User: The target is a bacterial BrnT family toxin: MWDWDEEKRRSNLAKHGVDFAAIEDFEWSSALIRTDARRDYSELREAALGLIGPRVHFVAFTRRSGRIRIICLRKANGREEKLWIAERGS

The starting antibody Fv is: VH: EVQLVQSGAEVKKPGESLKISCKGSGYNFTDYAIGWVRQMPGKGLEWMGMIVPFYDYSYYSEKFKVQVTISADKSISTAYLQWSSLKASDTAMYYCARTERRRGIRKEYWGQGTLVTVSS VL: DIVMTQTPLSLSVTPGQPASISCRSSQSLENPLGVDFLHWYLQKPGQSPQLLIYEASKRASGVPDRFSGSGSGTDFTLKISRVEAEDVGVYYCMQDIQLPKTFGQGTKVEIK

The two are predicted to dock like this:
């Protein structure tokens, strides 16, 4: 189960041109997932690089009280695209 | 209308090369990955790998990694599956397939299949 | 690789009777958002596979409501409430939570 802060959704859309709803189309099978375990032990922050349609996207999310909350969703930059290709290719 | 149309059946001998095709139409070819699926006679489905045409990036299942090449030509909206030296064990039906995910709805489009027969 | 195990591998069903197919995965198919990336396909004789159920329980477009999917995590079930002659073929489960995508062995459904 996932949700988002509506104000954050609007800010993300204005800044990045990507609606949080696009997360439903994120290709988890080929995604690279990273967890930031050094932060708050009650609030894990995770990031993933994965395809939405033709392009690699970056998603940031956290877990709270059994929920997943989306923080940021945007097209990947060139470094992130190269990382995704390198880690998924041979 | 979205369609994937595959090249016709092939009869080959061991050691010969082969390149079969999957032409996509009715959509922007670079917007979606194309997967390849093998079905040996009387057997189940096996996912072989895929190509992401936008990045010219191919992923292979480990079983098929050194046995086939997956490629695409974006200028003619066509994906390819290729062998440099066929074996009798390559005898199978080969499907291409595209998965679309929009607003949480999943649709799939499958080619009609290409039968490859490799015999001496 | 995630191993997908179907049971039974073969079913012979009297028309109008229910059928049930089980699919078990070697690890959870749940994505970080709580969605199970388990899909069901039917391959009718001489045809390409067609999607029946996606994400464990959602019917694909045009699929009759006699088909239903259930389960989560590692255990999934496809049910056909009343089998019809047009339902014959081989049913596959498939996961795409991670690469490589993997199919179950298939369950052949026949009319007796």
């Amino acid at each position: 189960m996932w949700d988002w802060d509506e104000e954050k959704r609007r800010s993300n859309l204005a800044k990045h041109g990507v609606d949080f709803a696009a997360i439903e189309d994120f290709e988890w099978s080929s995604a690279l997932i990273r967890t930031d375990a050094r932060r708050d032990y009650s609030e894990l922050r995770e990031a993933a690089l994965g395809l939405i349609g033709p392009r690699v996207h970056f998603v940031a999310f956290t877990r709270r009280s059994g929920r997943i909350r989306i923080i940021c969703l945007r097209k990947a930059n060139g470094r992130e695209e190269k990382l995704w290709i390198a880690e998924r290719g041979s | 209308e979205v369609q994937l149309v595959q090249s016709g059946a092939e009869v080959k001998k061991p050691g010969e090369s082969l390149k079969i095709s999957c032409k996509g139409s009715g959509y922007n070819f670079t917007d979606y990955a194309i997967g390849w699926v093998r079905q040996m006679p009387g057997k189940g489905l096996e996912w072989m790998g895929m190509i992401v045409p936008f990045y010219d990036y191919s992923y292979y299942s480990e079983k098929f990694k050194v046995q086939v090449t997956i490629s695409a030509d974006k200028s003619i909206s066509t994906a390819y599956l290729q062998w440099s030296s066929l074996k009798a064990s390559d005898t199978a039906m080969y499907y291409c397939a595209r998965t679309e995910r929009r607003r949480g709805i999943r649709k799939e489009y499958w080619g009609q299949g290409t039968l490859v027969t490799v015999s001496s | 690789d995630i191993v997908m195990t179907q049971t039974p591998l073969s079913l012979s069903v009297t028309p109008g009777q229910p059928a049930s197919i089980s699919c078990r995965s070697s690890q959870s198919l749940e994505n970080p958002l709580g969605v199970d990336f388990l899909h069901w396909y039917l391959q009718k004789p001489g045809q390409s596979p067609q999607l029946l159920i996606y994400e464990a329980s959602k019917r694909a477009s045009g699929v009759p409501d006699r088909f239903s999917g259930s389960g989560s995590g590692t255990d999934f079930t496809l049910k056909i409430s009343r089998v019809e002659a047009e339902d014959v073929g081989v049913y596959y489960c498939m996961q795409d939570i991670q690469l490589p995508k993997t199919f179950g062995q298939g369950t052949k459904v026949e009319i007796k």

Where do they meet?

Model: The heavy chain (HC) sets CDR-H2 against target Leu51, Pro54 to Val56 and the helix spanning Glu81 to Arg88, while CDR-H3 meets target Glu24 and Asp25. The light chain (LC) gathers around target Trp28. Numbering is sequential along each chain. Every verdict on binding comes from a prediction, and the structures too are computed, not measured.

User: What does threonine in place of HC Ser58 do?

Model: This CDR-H2 serine has no lasting target contact. The substitution is predicted to be helpful and is kept. Threonine makes no lasting contact either, though the LC Pro32 backbone gains a hydrogen bond to target Arg63. Local contacts don't explain the gain.

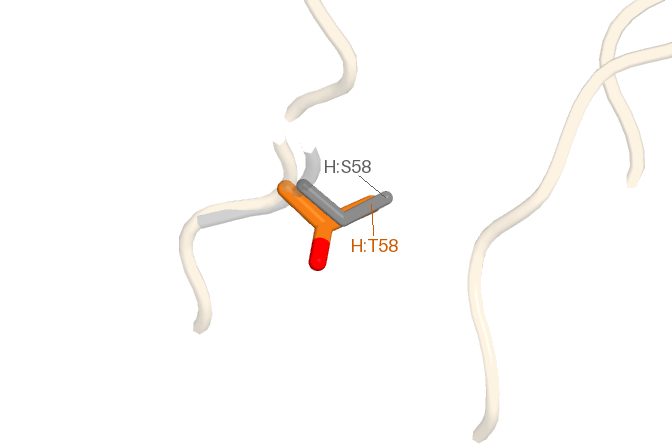
Threonine (orange) in place of HC Ser58 (gray), with no target residue (blue in other close-ups) near enough to draw. Dashes in these pictures mark polar contacts in a single prediction; only those that persist from model to model count as bonds in the text.

User: And arginine in place of HC Gly104?

Model: This CDR-H3 glycine hydrogen-bonds through its backbone to target Glu24 and Asp25. Predicted affinity falls, so glycine stays. Arginine rests against Glu24 without those bonds, and LC Pro32 loses its bond to target Arg63. Backbone fit probably matters more here than complementary charge.

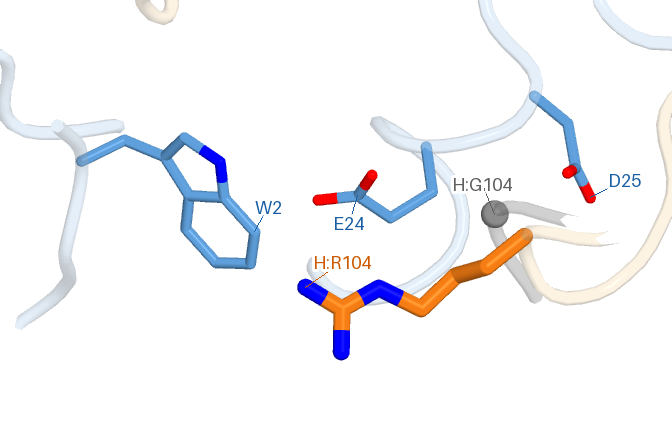
Arginine in place of HC Gly104, with target Trp2, Glu24 and Asp25.

User: What about tryptophan in place of HC Asp31, leucine in place of HC Gly104 and alanine in place of LC Gly34?

Model: HC Asp31 grazes target Gly53 and Pro54, HC Gly104 makes those backbone bonds, and LC Gly34 brushes target Met1. The combination is predicted to be very harmful and is dropped. No reliable pose emerges, and no single substitution can be blamed.

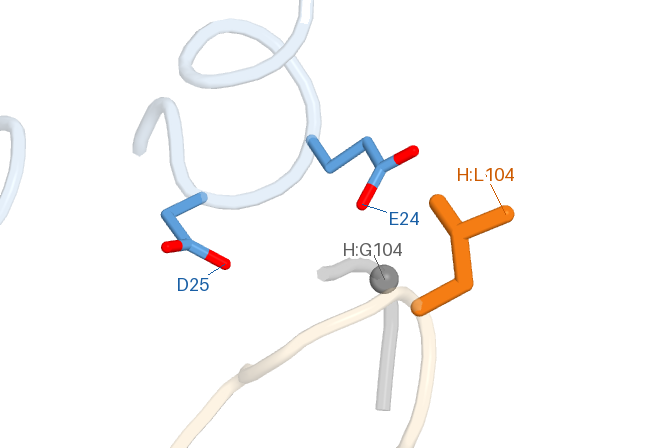
Leucine in place of HC Gly104, with target Glu24 and Asp25.

User: How does methionine in place of LC Asn31 fare?

Model: The asparagine, in CDR-L1, lies against target Trp28. Predicted affinity falls sharply, so it stays. The complex is too uncertain to read, but a longer side chain lacking the amide may crowd Trp28 or unsettle the loop.

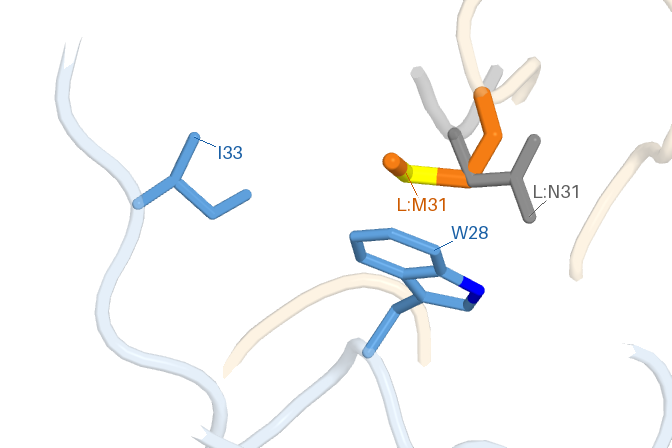
Methionine in place of LC Asn31, with target Trp28 and Ile33.

User: And leucine in place of LC Phe37?

Model: This CDR-L1 phenylalanine also touches target Trp28. The design is predicted to bind better and becomes the running best. Leucine keeps the contact, perhaps fitting the indole ring more comfortably. The gain comes despite LC Asp96 now approaching the similarly charged target Glu27.

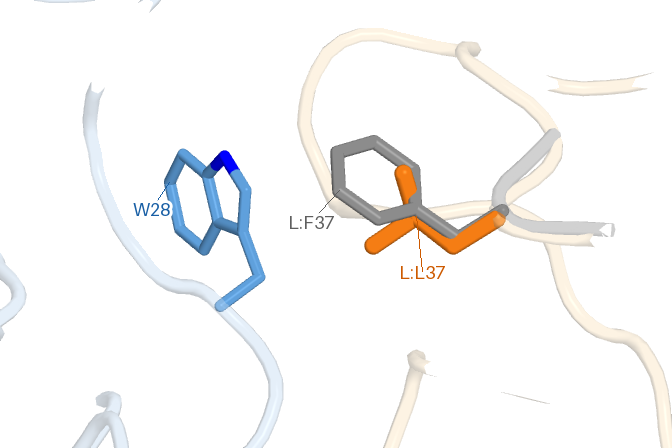
Leucine in place of LC Phe37, with target Trp28.

User: What about tryptophan in place of HC Asp31 alone?

Model: The CDR-H1 aspartate only skims target Gly53 and Pro54. The substitution is predicted to be neutral and is not kept. Tryptophan settles against Pro54, apparently adding little. This suggests the earlier triple's loss involved one or both glycine substitutions.

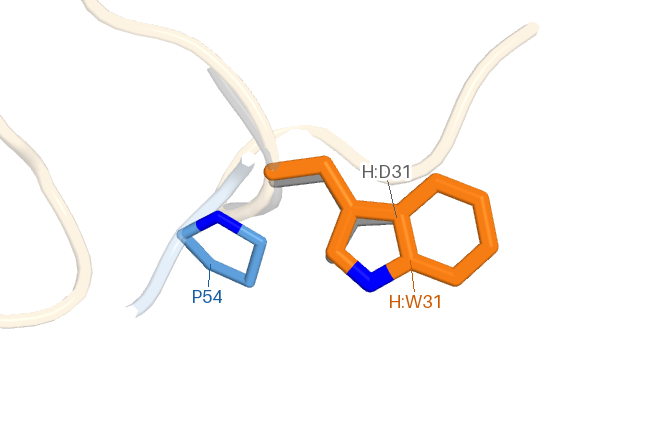
Tryptophan in place of HC Asp31, with target Pro54.

User: And tyrosine in place of LC Leu33?

Model: This CDR-L1 leucine sits against target Trp2 and Trp28. Tyrosine is predicted to be deleterious, so leucine remains. The same tryptophans stay in contact, leaving the cause unclear, though this hydrophobic patch may suit a smaller, nonpolar side chain.

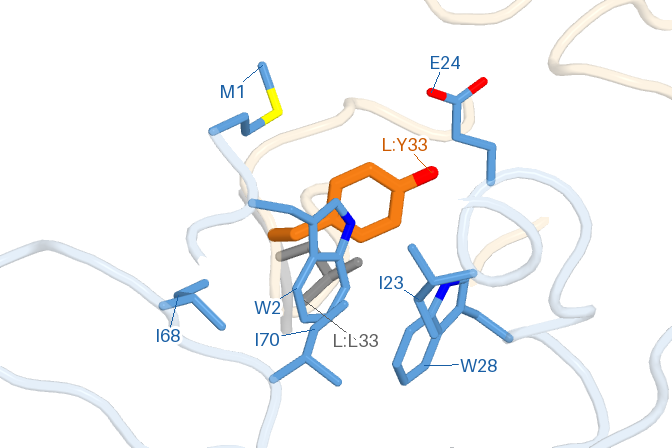
Tyrosine in place of LC Leu33, with target residues including Trp2, Ile23 and Trp28.

User: What does glutamine in place of LC Ile97 do?

Model: The isoleucine, in CDR-L3, has only glancing contact with target Trp28 and Ser29. The design is predicted to bind worse and is set aside. Glutamine touches them just as lightly, so the contacts offer no explanation.

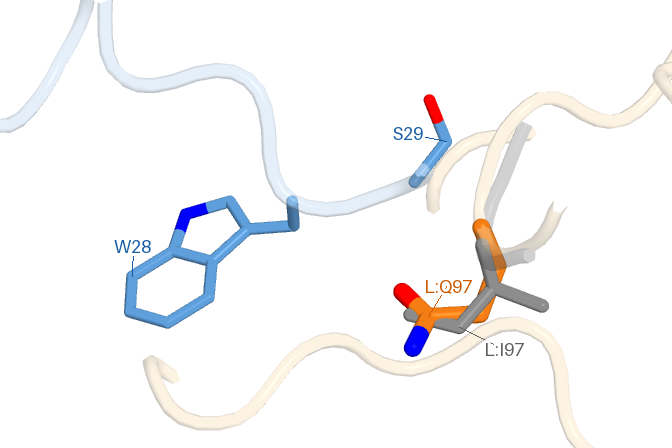
Glutamine in place of LC Ile97, with target Trp28 and Ser29.

User: How about phenylalanine in place of HC Tyr55, alanine in place of HC Tyr57 and tyrosine in place of LC Leu99?

Model: HC Tyr55 nestles among target Leu51, Arg55, Val56, Glu81 and Ile85, hydrogen-bonding to Glu81 and the Val56 backbone. HC Tyr57 covers target Trp84, Arg88 and Gly89, bonding to the Arg88 backbone. LC Leu99 touches target Ser29 and Ser30, pairing backbones with Ser29. Predicted affinity falls steeply, and the running best stands. There is no dependable pose. Losing the HC Tyr55 hydroxyl may contribute, but its effect isn't isolated.

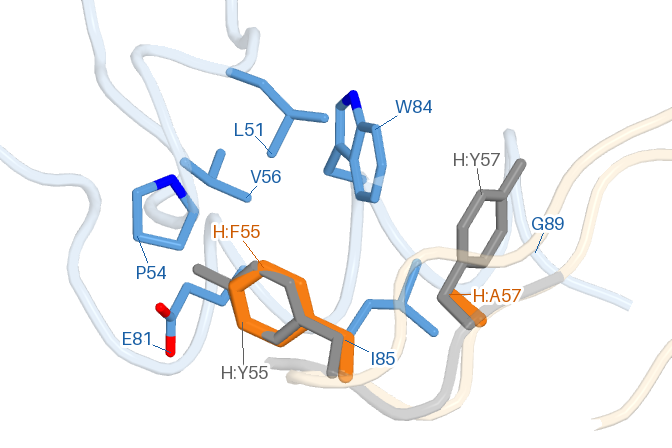
Phenylalanine in place of HC Tyr55 and alanine in place of HC Tyr57, with target residues including Val56, Glu81 and Trp84.

User: And alanine in place of HC Arg103?

Model: This CDR-H3 arginine's backbone hydrogen-bonds to target Asp25. Alanine is predicted to be harmless, with no gain, and is not adopted. It makes the same bond, so the long, charged side chain seems dispensable.

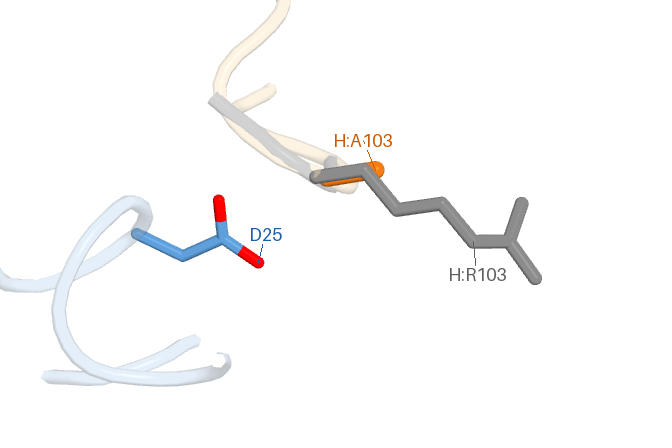
Alanine in place of HC Arg103, with target Asp25.

User: What about aspartate in place of HC Tyr57?

Model: The tyrosine lies over target Trp84, Arg88 and Gly89, at the helix's end. Predicted affinity is about level, and tyrosine stays. Aspartate touches only Trp84 and loses the Arg88 backbone bond, suggesting that neither ring nor bond is essential.

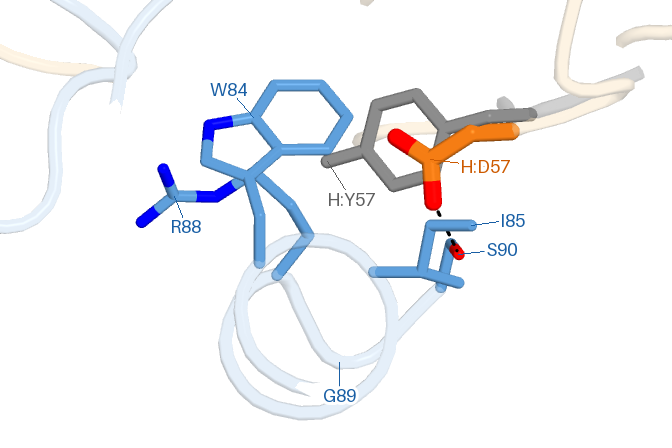
Aspartate in place of HC Tyr57, with target residues including Trp84, Arg88 and Gly89.

User: And lysine in place of HC Phe54, phenylalanine in place of HC Tyr57 and leucine in place of LC Ile97?

Model: HC Phe54 leans on target Pro54 and Arg55, HC Tyr57 covers the helix's end, and LC Ile97 grazes target Trp28 and Ser29. This design is predicted to bind far worse and is discarded. Its placement is uncertain. Lysine near target Arg55 could be repelled, but the other substitutions may share responsibility.

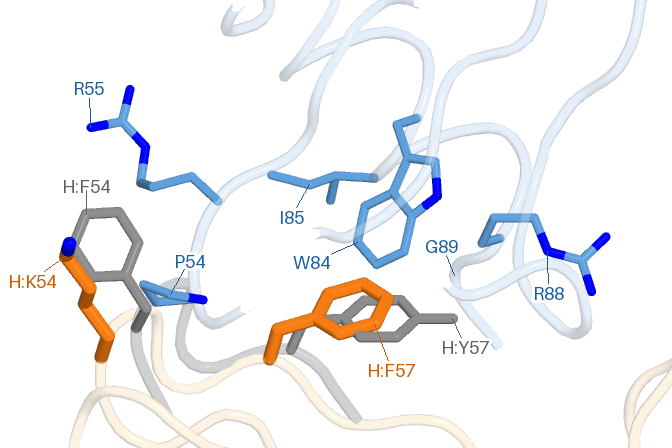
Phenylalanine in place of HC Tyr57 and lysine in place of HC Phe54, overlaid on the earlier pose, with target residues including Pro54, Arg55 and Trp84.

User: What about tyrosine in place of HC Arg101, leucine in place of LC Pro32 and arginine in place of LC Leu99?

Model: HC Arg101 touches target Asp25 and forms a salt bridge with target Glu27. LC Pro32 meets target Trp28, Ile33, Phe61 and Arg63, and LC Leu99 lies along target Ser29 and Ser30. The set is predicted to be strongly deleterious and is not kept. Without a trustworthy pose, a lost salt bridge or a loosened CDR-L1 is only a possible cause.

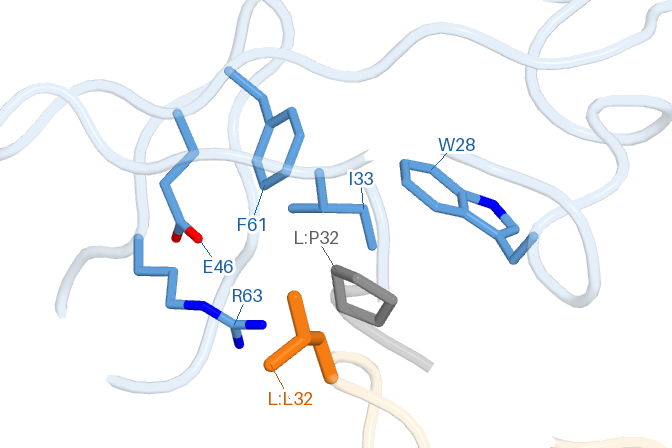
Leucine in place of LC Pro32, with target residues including Trp28, Phe61 and Arg63.

User: How does glutamate in place of HC Tyr55 fare?

Model: The tyrosine bridges the target's Val56 strand and Glu81 helix, hydrogen-bonding to both. Glutamate is predicted to be very harmful, so tyrosine remains. The Val56 backbone bond survives, but the Glu81 bond and contacts with target Leu51, Arg55 and Ile85 vanish. Lost packing and repulsion from Glu81 probably outweigh a new contact between LC Leu33 and target Ile68.

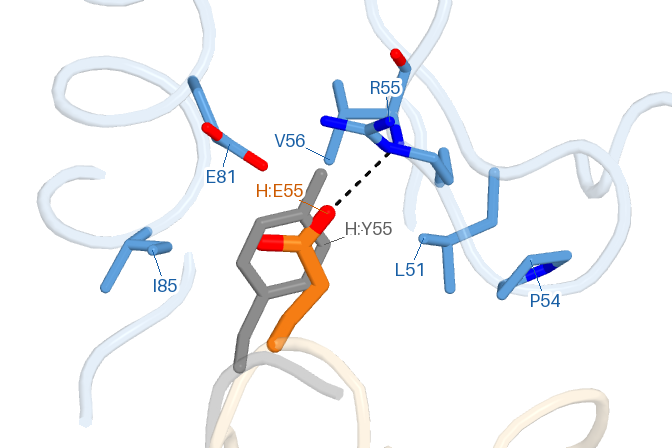
Glutamate in place of HC Tyr55, with target residues including Val56, Glu81 and Ile85.

User: And tyrosine in place of HC Phe54, leucine in place of HC Tyr57 and threonine in place of HC Tyr59?

Model: HC Phe54 rests on target Pro54 and Arg55, HC Tyr57 covers target Trp84, Arg88 and Gly89, and HC Tyr59 hardly reaches Arg88. Predicted affinity rises, making this the running best. HC Tyr54 keeps the ring's contacts, HC Leu57 adds target Ile85, and HC Thr59 takes over the Arg88 backbone bond. HC Tyr55 now also touches Trp84, and HC Thr58 pairs backbones with target Ser90. CDR-H2 may fit the helix more closely, though no substitution earns the credit alone.

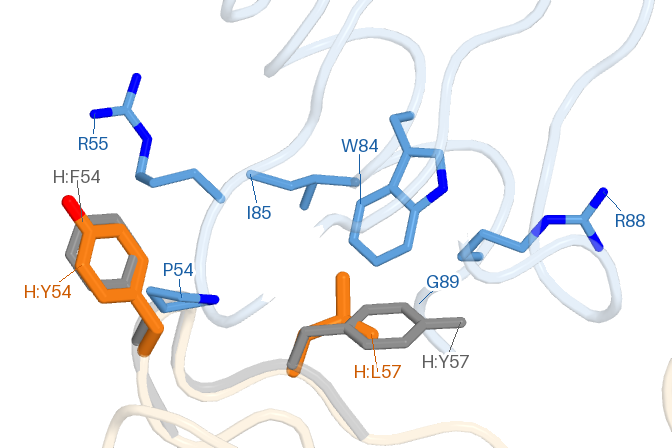
Leucine in place of HC Tyr57 and tyrosine in place of HC Phe54, with target residues including Pro54, Trp84 and Ile85.

User: Which design is best overall?

Model: The one carrying HC Tyr54, Leu57, Thr58 and Thr59 with LC Leu37. It has a confidently modelled interface and is predicted to bind far better than the start: VH: EVQLVQSGAEVKKPGESLKISCKGSGYNFTDYAIGWVRQMPGKGLEWMGMIVPYYDLTTYSEKFKVQVTISADKSISTAYLQWSSLKASDTAMYYCARTERRRGIRKEYWGQGTLVTVSS VL: DIVMTQTPLSLSVTPGQPASISCRSSQSLENPLGVDLLHWYLQKPGQSPQLLIYEASKRASGVPDRFSGSGSGTDFTLKISRVEAEDVGVYYCMQDIQLPKTFGQGTKVEIK

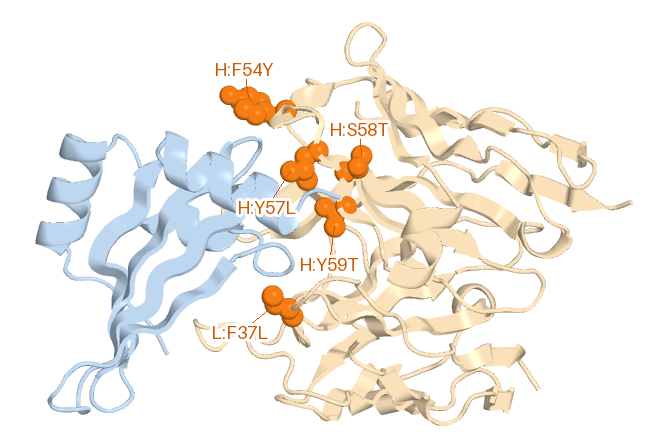
The final complex, with the target pale blue, the binder pale orange and side chains that differ from the start as orange spheres.

User: What does this target want from a binder?

Model: In CDR-H2, the predictions favor tyrosine at HC 55, offering a ring for packing and a hydroxyl for target Val56 and Glu81. An aromatic at HC 54, leucine at HC 57 and threonines at HC 58 and 59 work together, although HC 57 also tolerates aspartate. Beside the target's acidic stretch, they favor glycine at HC 104. HC Arg101 supplies a salt bridge whose value isn't isolated, while HC 103 seems to need only its backbone.

Around target Trp28, they favor LC Asn31, Leu33, Leu37 and Ile97, with LC Pro32 and Leu99 retained on less direct evidence. They argue against negative charge facing target Glu81, bulk at HC 104, and larger side chains at the CDR-L1 positions lining Trp28.